User: The target is a lipocalin-like domain-containing protein from the Terrabacteria group.

Target sequence: MERRTPFVGTWDVVSSPDFDYDYLSMEVAPYVRLRQEGGRIVGNYQVGLQTGNLDGWLEGADRVVFSFEGMDELDPVNGAGTLSLKDDRLTFVLRYHQGDGFTYECERRR

Starting nanobody, numbered sequentially: QVQLQESGGGLVQAGGSLRVSCAASGRTSNILIMAWFRQAPGKEREFLAAMSIKGRTEYGDSVRGRFTISRDYAKNSVDLQLDGLRPEDTAVYYCAASLRVSISRVSERYEYWGQGTQVTVSS

The predicted pose of the binder on its target:
């Protein structure tokens, strides 16, 4: 039986060093939702006007490395990123192809 | 709502240099990309350079090695240094800004535009 990772669940984005919360929450309460499929960590997210799906795997006990594809409003985007877990806090990073990397700080949804 | 204003255009002899600047004002906190384009009479707007908020840069093929984009934090501006100017560089130079997460060379991907500054290169 495969051990369930602490990453699984829904995580609310509560802040970012890169964006005001008003921007992040302009469409929906910003989030990343994660599930485990065998040895993979997969999920979907929305932060502001950016949406997408991610697919990755664990690197050690507290880090996921993933690729993502999604939309910036109506424009297709893609890239790579990481999820890092410390003290029940999740740091979610999206690094856009031909763009910057952005960081979102998350708390587990209860 | 973002306002962009270019400055620094003018007349310069071939082989010379010029620096154009773009100041952004208004609600600028969501701007992720600043770019420079130019347009000569009867031609399409041409991508020159772009800089992301975190410093990633891209250059158009025709100007690579001659033009340099930079950020002036004291003036809160994005500047384009134009070196080795030629008569075919004569155009109106436009500043543009985007809320998109990735740099684009396509003018339609930019939400905000300045009114332009004329650069004229004499032989």
């Amino acid at each position: 039986m495969e051990r369930r990772t602490p990453f699984v669940g829904t995580w609310d984005v509560v802040s970012s060093p890169d964006f005001d919360y008003d921007y992040l929450s302009m469409e929906v309460a910003p989030y990343v939702r994660l599930r485990q499929e065998g040895g993979r960590i997969v999920g979907n997210y929305q932060v502001g006007l950016q949406t997408g799906n991610l697919d990755g795997w664990l690197e050690g006990a507290d880090r996921v490395v993933f690729s993502f594809e999604g939309m910036d409003e109506l424009d297709p985007v893609n890239g790579a990123g990481t999820l890092s877990l410390k003290d029940d806090r999740l740091t979610f990073v999206l690094r856009y192809h031909q763009g910057d990397g952005f960081t979102y700080e998350c708390e587990r949804r209860r | 709502q973002v306002q962009l204003q270019e400055s620094g255009g003018g007349l310069v002899q071939a082989g010379g240099s010029l620096r154009v600047s773009c100041a952004a004002s208004g609600r600028t906190s969501n701007i992720l990309i600043m770019a420079w384009f130019r347009q000569a009479p009867g031609k399409e707007r041409e991508f020159l350079a772009a800089m992301s908020i975190k410093g990633r840069t891209e250059y158009g093929d025709s100007v690579r090695g001659r033009f340099t984009i930079s950020r002036d934090y004291a003036k809160n501006s994005v500047d384009l240094q134009l070196d080795g100017l030629r008569p075919e560089d004569t155009a109106v130079y436009y500043c543009a800004a985007s809320l998109r997460v990735s740099i684009s060379r396509v003018s339609e991907r930019y939400e905000y535009w300045g009114q332009g500054t004329q650069v004229t290169v004499s032989s």

Advisor: All structures and binding effects here are computed predictions, not laboratory measurements.

User: The first design changes the binder's Ser29 to His, Arg56 to Thr and Val101 to Tyr. On the target, Ser29 grazes Asp20, Arg56 lies against Gln98 and Gly99, and Val101 nestles among Gln50, Asp72, Tyr96 and Phe102. Does predicted binding improve?

Advisor: No, it falls far below the starting reference, with no reliable pose. Tyrosine may overfill valine's site, though any of the substitutions could be responsible.

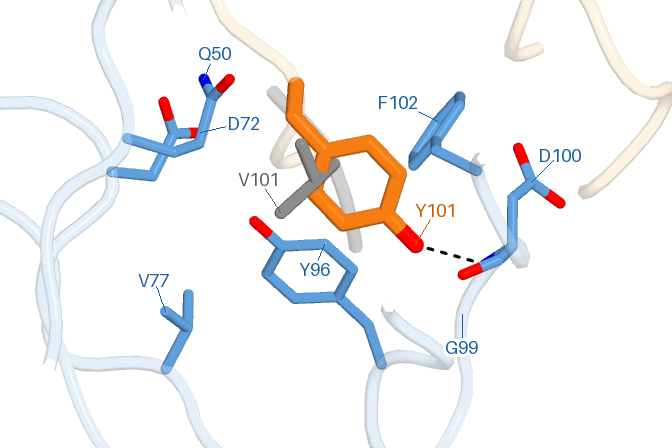
Val101 to Tyr near the target's Gln50, Tyr96 and Phe102, with the old side chain gray, the new orange and target residues blue. Each close-up shows one of several predicted models, with close polar atoms joined by dashes; the text goes by what most predictions agree on, which may be fewer bonds.

User: What would you expect from Lys54 to Gln with Arg109 to Tyr? These form salt bridges with the target's Asp18 and Asp75, respectively.

Advisor: Expect weaker binding. Gln54 keeps its hydrogen bonds and Tyr109 still meets Asp75, but both salt bridges vanish. These acidic partners probably prefer positive charge.

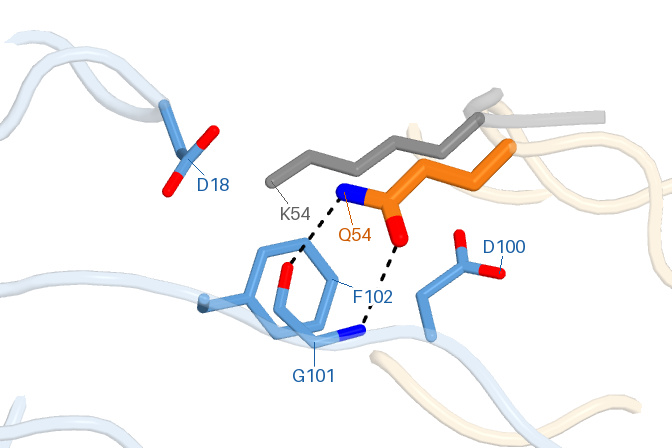
Lys54 to Gln near the target's Asp18 and Asp100.

User: Arg56 rests on the target's Gln98 and Gly99, and Ile103 hydrogen-bonds to Gln98, backbone to backbone. Is Arg56 to Val with Ile103 to Ser a predicted improvement?

Advisor: No, a step backward. The binder shifts, Val56 reaches only Gly99, and Ser103 has no lasting contact. The shorter side chains may hold this target loop less well.

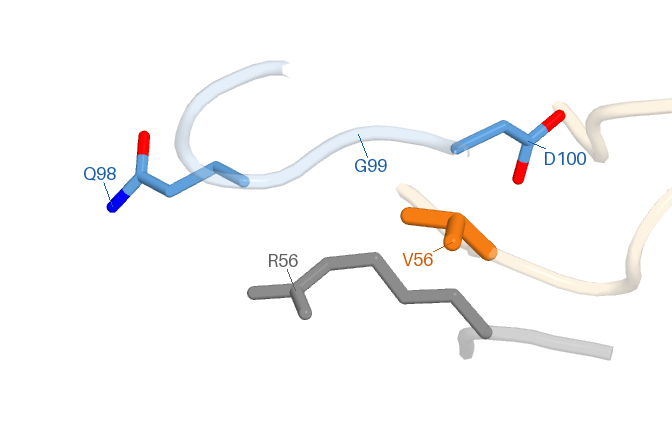
Arg56 to Val near the target's Gln98 and Gly99.

User: Ser52 hydrogen-bonds to the target's Asp100, while Lys54 engages Asp18, Asp100, Gly101 and Phe102. Where does Ser52 to Lys with Lys54 to Leu land relative to the reference?

Advisor: Far below it in the predictions, with no dependable pose. Lysine may crowd serine's spot, and leucine cannot pair with Asp18.

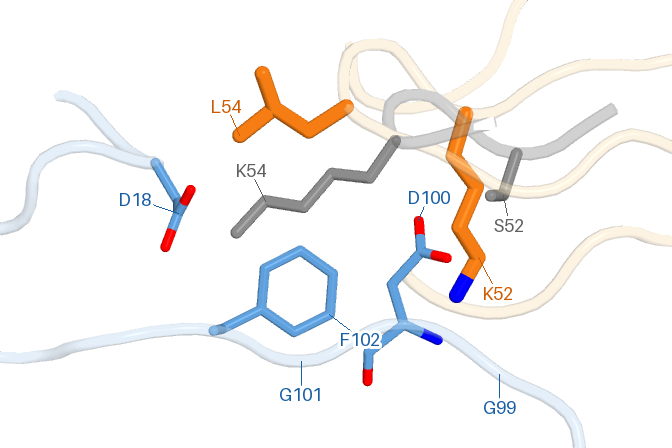
Ser52 to Lys and Lys54 to Leu near the target's Asp18 and Asp100.

User: Do Lys54 to His and Ile103 to Leu improve predicted binding? The old residues bond to the target's Asp18 and Gln98, respectively.

Advisor: No, they make it much worse, and no convincing pose emerges. Histidine, shorter and mostly uncharged, may replace lysine poorly, but its effect is not isolated.

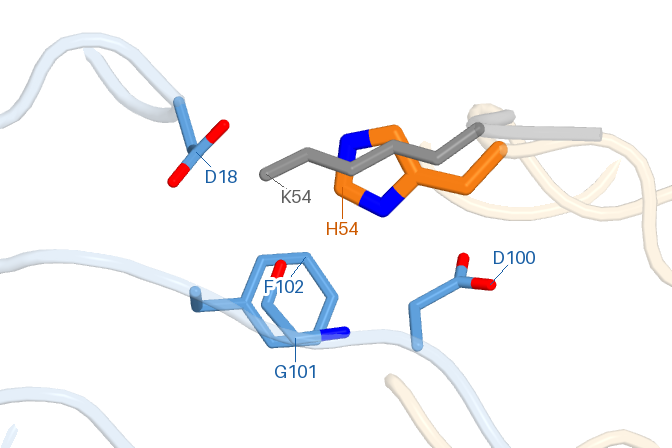
Lys54 to His near the target's Asp18 and Phe102.

User: What would you expect from Arg56 to Glu, Arg100 to Ser and Arg109 to Tyr? In order, these arginines meet the target's Gln98 and Gly99, Asp72 and Glu73, and Asp75.

Advisor: Expect much weaker binding. In a shifted pose, Ser100 hydrogen-bonds to Glu73, while Glu56 and Tyr109 only brush Asp100 and Asp75. Making the binder more negative probably suits this acidic surface badly.

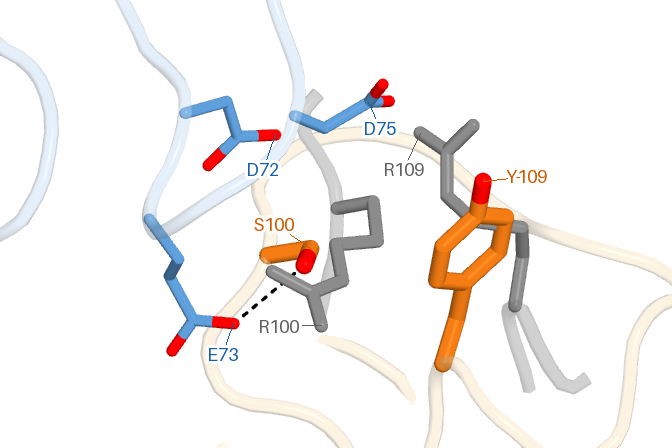
Arg100 to Ser and Arg109 to Tyr near the target's Asp72, Glu73 and Asp75.

User: Lys54 pairs with the target's Asp18, and Leu99 skims Asp72. Is Lys54 to Leu with Leu99 to Arg predicted to beat the reference?

Advisor: No, it is a large step backward. Leu54 retains Asp100 but loses Asp18, Gly101 and Phe102, and Arg99 makes only glancing contacts. Losing lysine's network is a plausible cause.

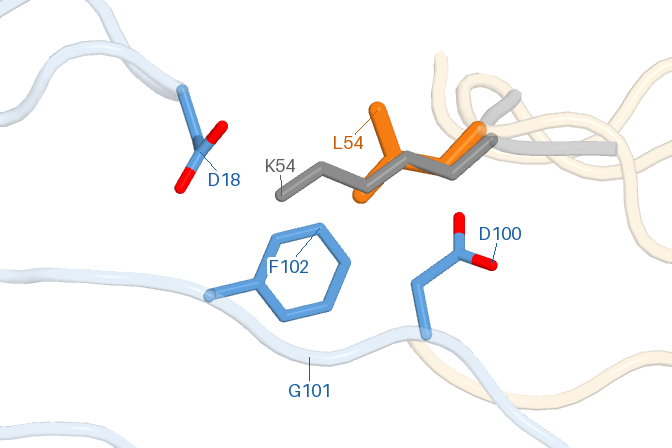
Lys54 to Leu near the target's Asp18, Gly101 and Phe102.

User: Where do Leu32 to Phe, Val101 to Phe and Arg109 to Trp land? Leu32 leans on the target's Phe19 and Phe102, Val101's backbone bonds to Asp72, and Arg109 pairs with Asp75.

Advisor: Far below the reference, as modelled. Phe32 loses the target's Phe102, Phe101 loses Asp72, and Trp109 finds no stable partner. The rings may be too bulky to seat properly.

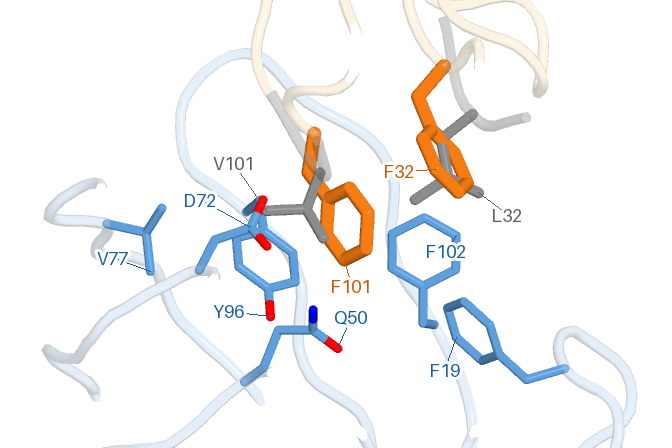
Leu32 to Phe and Val101 to Phe near the target's Phe19, Tyr96 and Phe102.

User: Do Ile103 to Gly and Arg109 to Phe improve predicted binding? The originals bond to the target's Gln98 backbone and Asp75.

Advisor: No, it becomes much worse. Gly103 keeps the backbone bond, but Phe109 leaves Asp75, and the binder's Ile53 and Lys54 lose backbone bonds to Asp100. Glycine's flexibility might loosen CDR3.

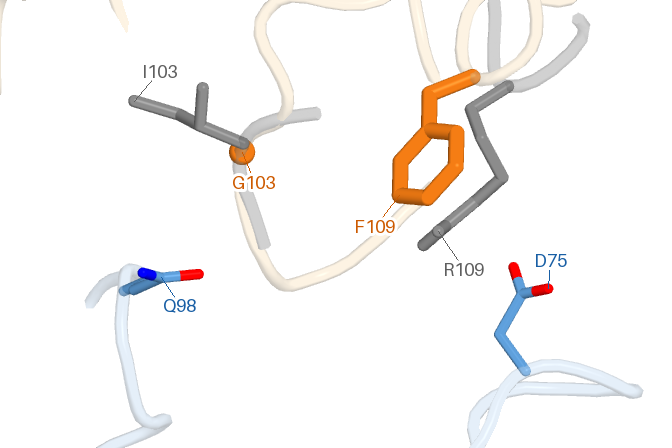
Ile103 to Gly and Arg109 to Phe near the target's Gln98 and Asp75.

User: Arg100 bonds to the target's Asp72 and Glu73, and Val101 sits among Gln50, Asp72, Tyr96 and Phe102. What would you expect from Arg100 to His with Val101 to Met?

Advisor: Expect weaker binding, likely. Met101 preserves valine's contacts, whereas His100 only grazes Asp72 and Asp75. That suggests the lost polar bonds at binder position 100 matter.

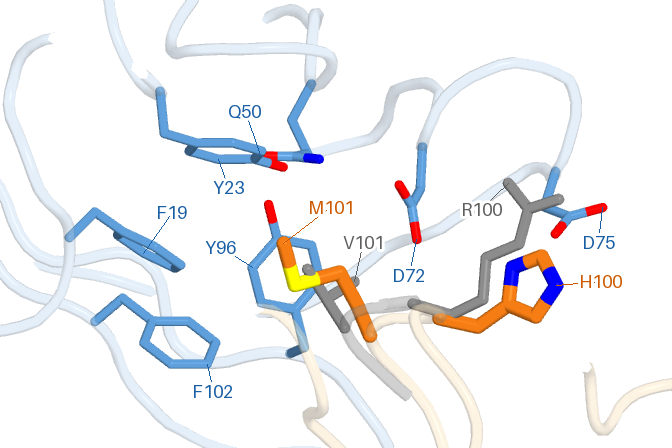
Arg100 to His and Val101 to Met near the target's Asp72, Asp75 and Tyr96.

User: Asn30 brushes the target's Tyr23, Glu58 has no regular partner, and Arg109 pairs with Asp75. Is Asn30 to Leu, Glu58 to Asp and Arg109 to Leu a predicted improvement?

Advisor: Yes, and this design becomes the reference. Leu30 settles against Asp22, Tyr23 and Met26, and the binder's Ser29 gains a hydrogen bond to Asp22. Asp58 stays unengaged and Leu109 gives up the salt bridge, so the new hydrophobic packing is the likeliest explanation.

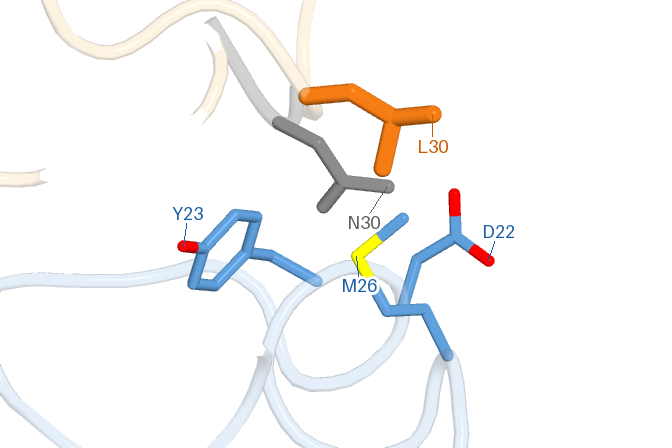
Asn30 to Leu near the target's Asp22, Tyr23 and Met26, with the old binder laid onto the new pose.

User: Leu32 now lies against the target's Phe19 and Tyr23, while Leu99 meets Leu49 and bonds through its backbone to Tyr23. Where does Leu32 to Ala with Leu99 to Arg land?

Advisor: Above the reference in the predictions, so both carry forward. Ala32 only skims Tyr23, while Arg99 keeps leucine's contacts and adds a salt bridge to Glu73. Arginine may supply both packing and charge here, though it fared badly alongside Leu54 in the starting binder.

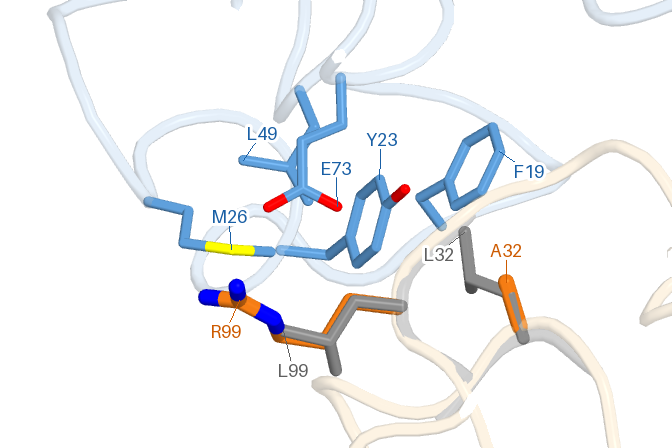
Leu32 to Ala and Leu99 to Arg near the target's Tyr23, Leu49 and Glu73.

User: Do Leu30 to Phe, Arg56 to Lys and Arg100 to Leu improve predicted binding? In order, they currently meet the target's Met26, the Gln98 to Asp100 stretch, and Asp72 and Asp75.

Advisor: No, they make it far worse. Phe30 contacts Tyr23 and Met26, but Lys56 retains only Asp100, and Leu100 forms no salt bridges. The lost polar bonds probably outweigh any added packing.

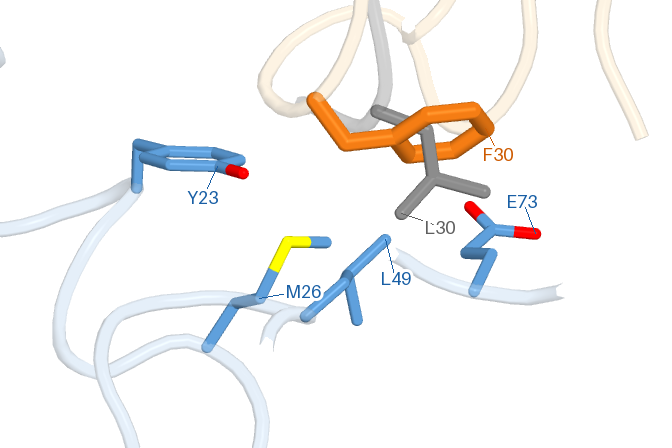
Leu30 to Phe near the target's Tyr23 and Met26, with the old binder laid onto the new pose.

User: What would you expect from Leu30 to Gly, Ser52 to Lys and Lys54 to Arg? Their current target partners include Met26, Asp100 and Asp18, respectively.

Advisor: Expect much weaker binding, with no trustworthy pose. Glycine offers no side chain to pack, and the larger residues may crowd CDR2, even though arginine keeps the charge.

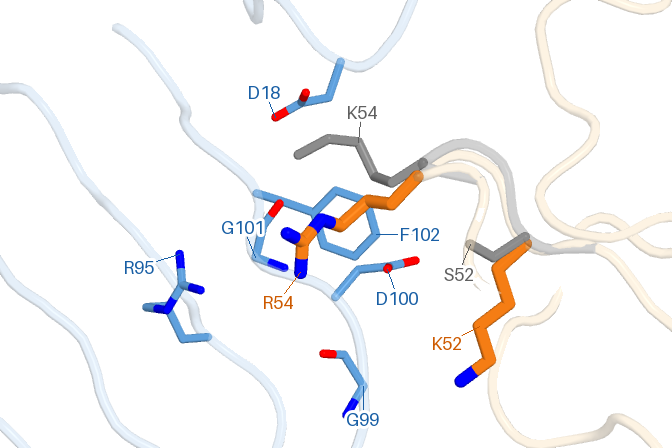
Ser52 to Lys and Lys54 to Arg near the target's Asp18 and Asp100, with the variant laid onto the earlier pose.

User: Leu109 grazes the target's Asp75, and Glu111 sits close to its Glu73. Is Leu109 to Arg with Glu111 to His predicted to be an improvement?

Advisor: Yes, and it becomes the reference. Arg109 restores the Asp75 salt bridge and His111 hydrogen-bonds to Glu73. The binder's Arg56 gains a salt bridge to Asp100, while Arg99 loses its own to Glu73. Restored attraction and relief of like-charge repulsion may both help.

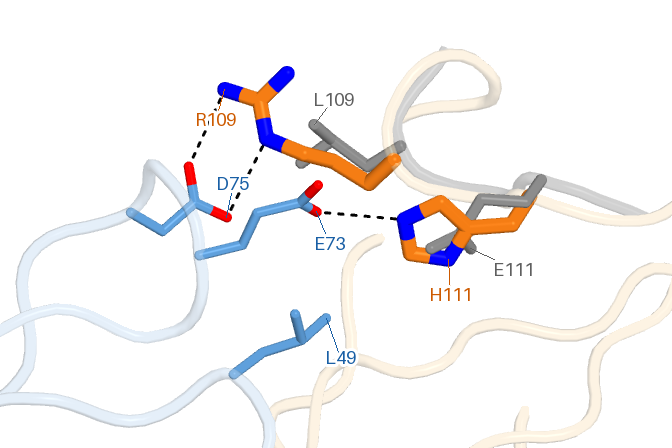
Leu109 to Arg and Glu111 to His near the target's Glu73 and Asp75.

User: Ser52 hydrogen-bonds to the target's Asp100, and Arg100 rests on Asp72 while pairing with Glu73 and Asp75. Where does Ser52 to Asn with Arg100 to Asn land?

Advisor: On par in the predictions, so the reference stays. Asn52 keeps the Asp100 bond, and Asn100 hydrogen-bonds to Asp72 and Glu73. Well-placed neutral bonds can apparently stand in for salt bridges here.

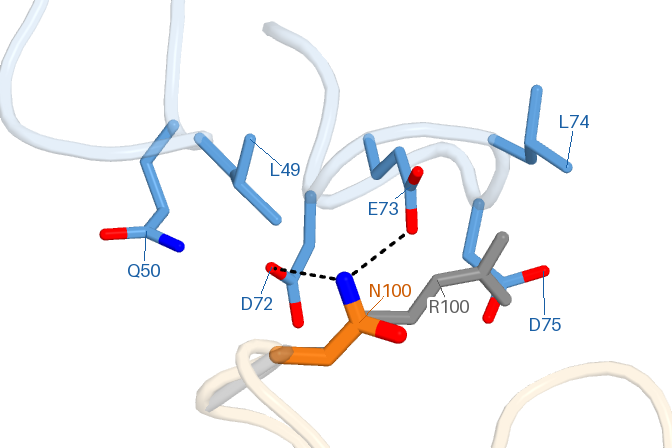
Arg100 to Asn near the target's Asp72, Glu73 and Asp75.

User: Do Ser29 to Gly, Ala32 to Gly and Ser102 to Arg improve predicted binding? Ser29 engages the target's Asp20 and Asp22, Ala32 brushes Tyr23, and Ser102's backbone bonds to Asp72.

Advisor: No, they make it much worse. Both glycines disengage, and Arg102 loses Asp72, merely skimming Pro17. CDR1 may become too flexible, or arginine may displace CDR3.

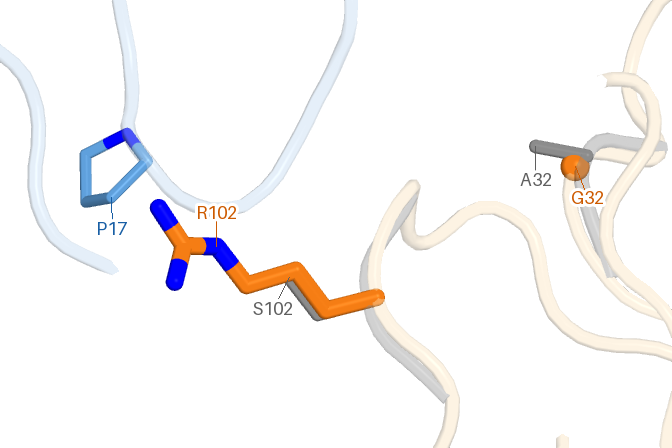
Ala32 to Gly and Ser102 to Arg with the target's Pro17, the old binder laid onto the new pose.

User: Arg99 meets the target's Tyr23, Met26 and Leu49, and Arg100 spans Asp72, Glu73 and Asp75. What would you expect from Arg99 to Phe with Arg100 to Ser?

Advisor: Expect weaker binding. Phe99 preserves its predecessor's contacts, but Ser100 bonds only to Glu73. Serine is probably too short to cover the acidic cluster as arginine or asparagine does.

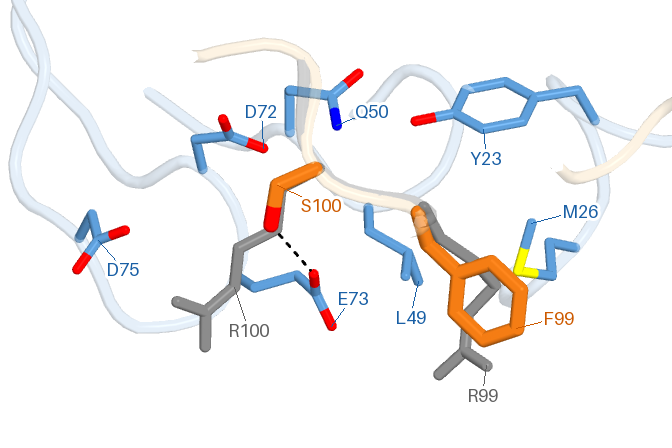
Arg99 to Phe and Arg100 to Ser near the target's Met26, Leu49 and Glu73.

User: Is Arg100 to Tyr, Val101 to Asp and Arg109 to Lys a predicted improvement? The arginines pair with the target's Glu73 and Asp75, and Val101 nestles against Phe19, Tyr96 and Phe102.

Advisor: No, a large step backward, without a credible pose. Burying aspartate among aromatic rings near the target's Asp72 is probably costly, though the other substitutions may contribute.

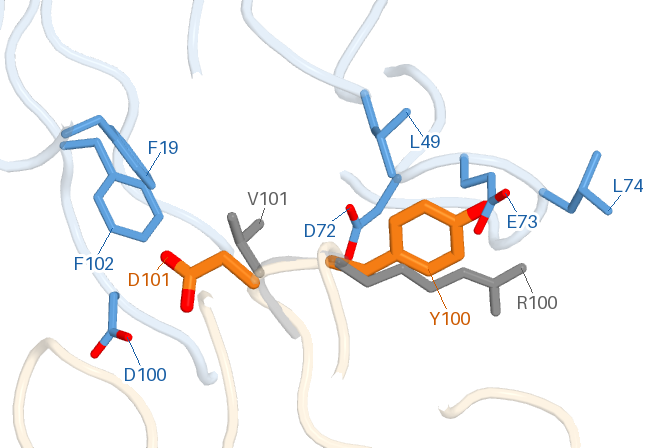
Arg100 to Tyr and Val101 to Asp near the target's Phe19, Asp72 and Phe102, with the variant laid onto the earlier pose.

User: Which design is best overall?

Advisor: The current reference has a confident modelled interface and is predicted to bind far better than the start. It carries Asn30 to Leu, Leu32 to Ala, Glu58 to Asp, Leu99 to Arg and Glu111 to His, with Arg109 restored.

Final sequence: QVQLQESGGGLVQAGGSLRVSCAASGRTSLIAIMAWFRQAPGKEREFLAAMSIKGRTDYGDSVRGRFTISRDYAKNSVDLQLDGLRPEDTAVYYCAASRRVSISRVSERYHYWGQGTQVTVSS

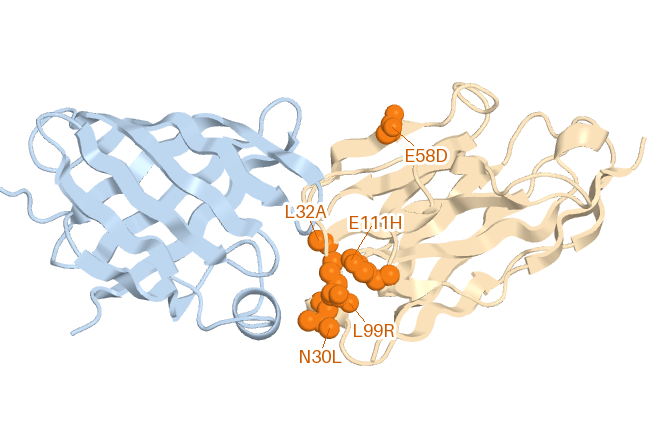
The final complex, with the target pale blue, the binder pale orange and side chains that differ from the start as orange spheres.

User: What does this target want from a binder?

Advisor: The predictions favor positive or hydrogen-bonding side chains facing its acids. In CDR2, that means Lys54 for the target's Asp18, and Arg56 plus a compact polar residue at 52 for its Asp100. In CDR3, Arg or Asn at 100, Arg109 and His111 address the target's Asp72, Glu73 and Asp75.

They also favor modest hydrophobic packing: the binder's Val101 against the target's Phe19, Tyr96 and Phe102, Leu30 against Met26, and Arg99's long chain along Met26 and Leu49, with Ser29 bonding to Asp22 nearby.

They disfavor replacing Lys54, lysine at 52, aromatic or acidic residues at 101, glycines in the contacting loops, and negative charge facing the target's acids. Because substitutions always come in groups, each preference remains an inference.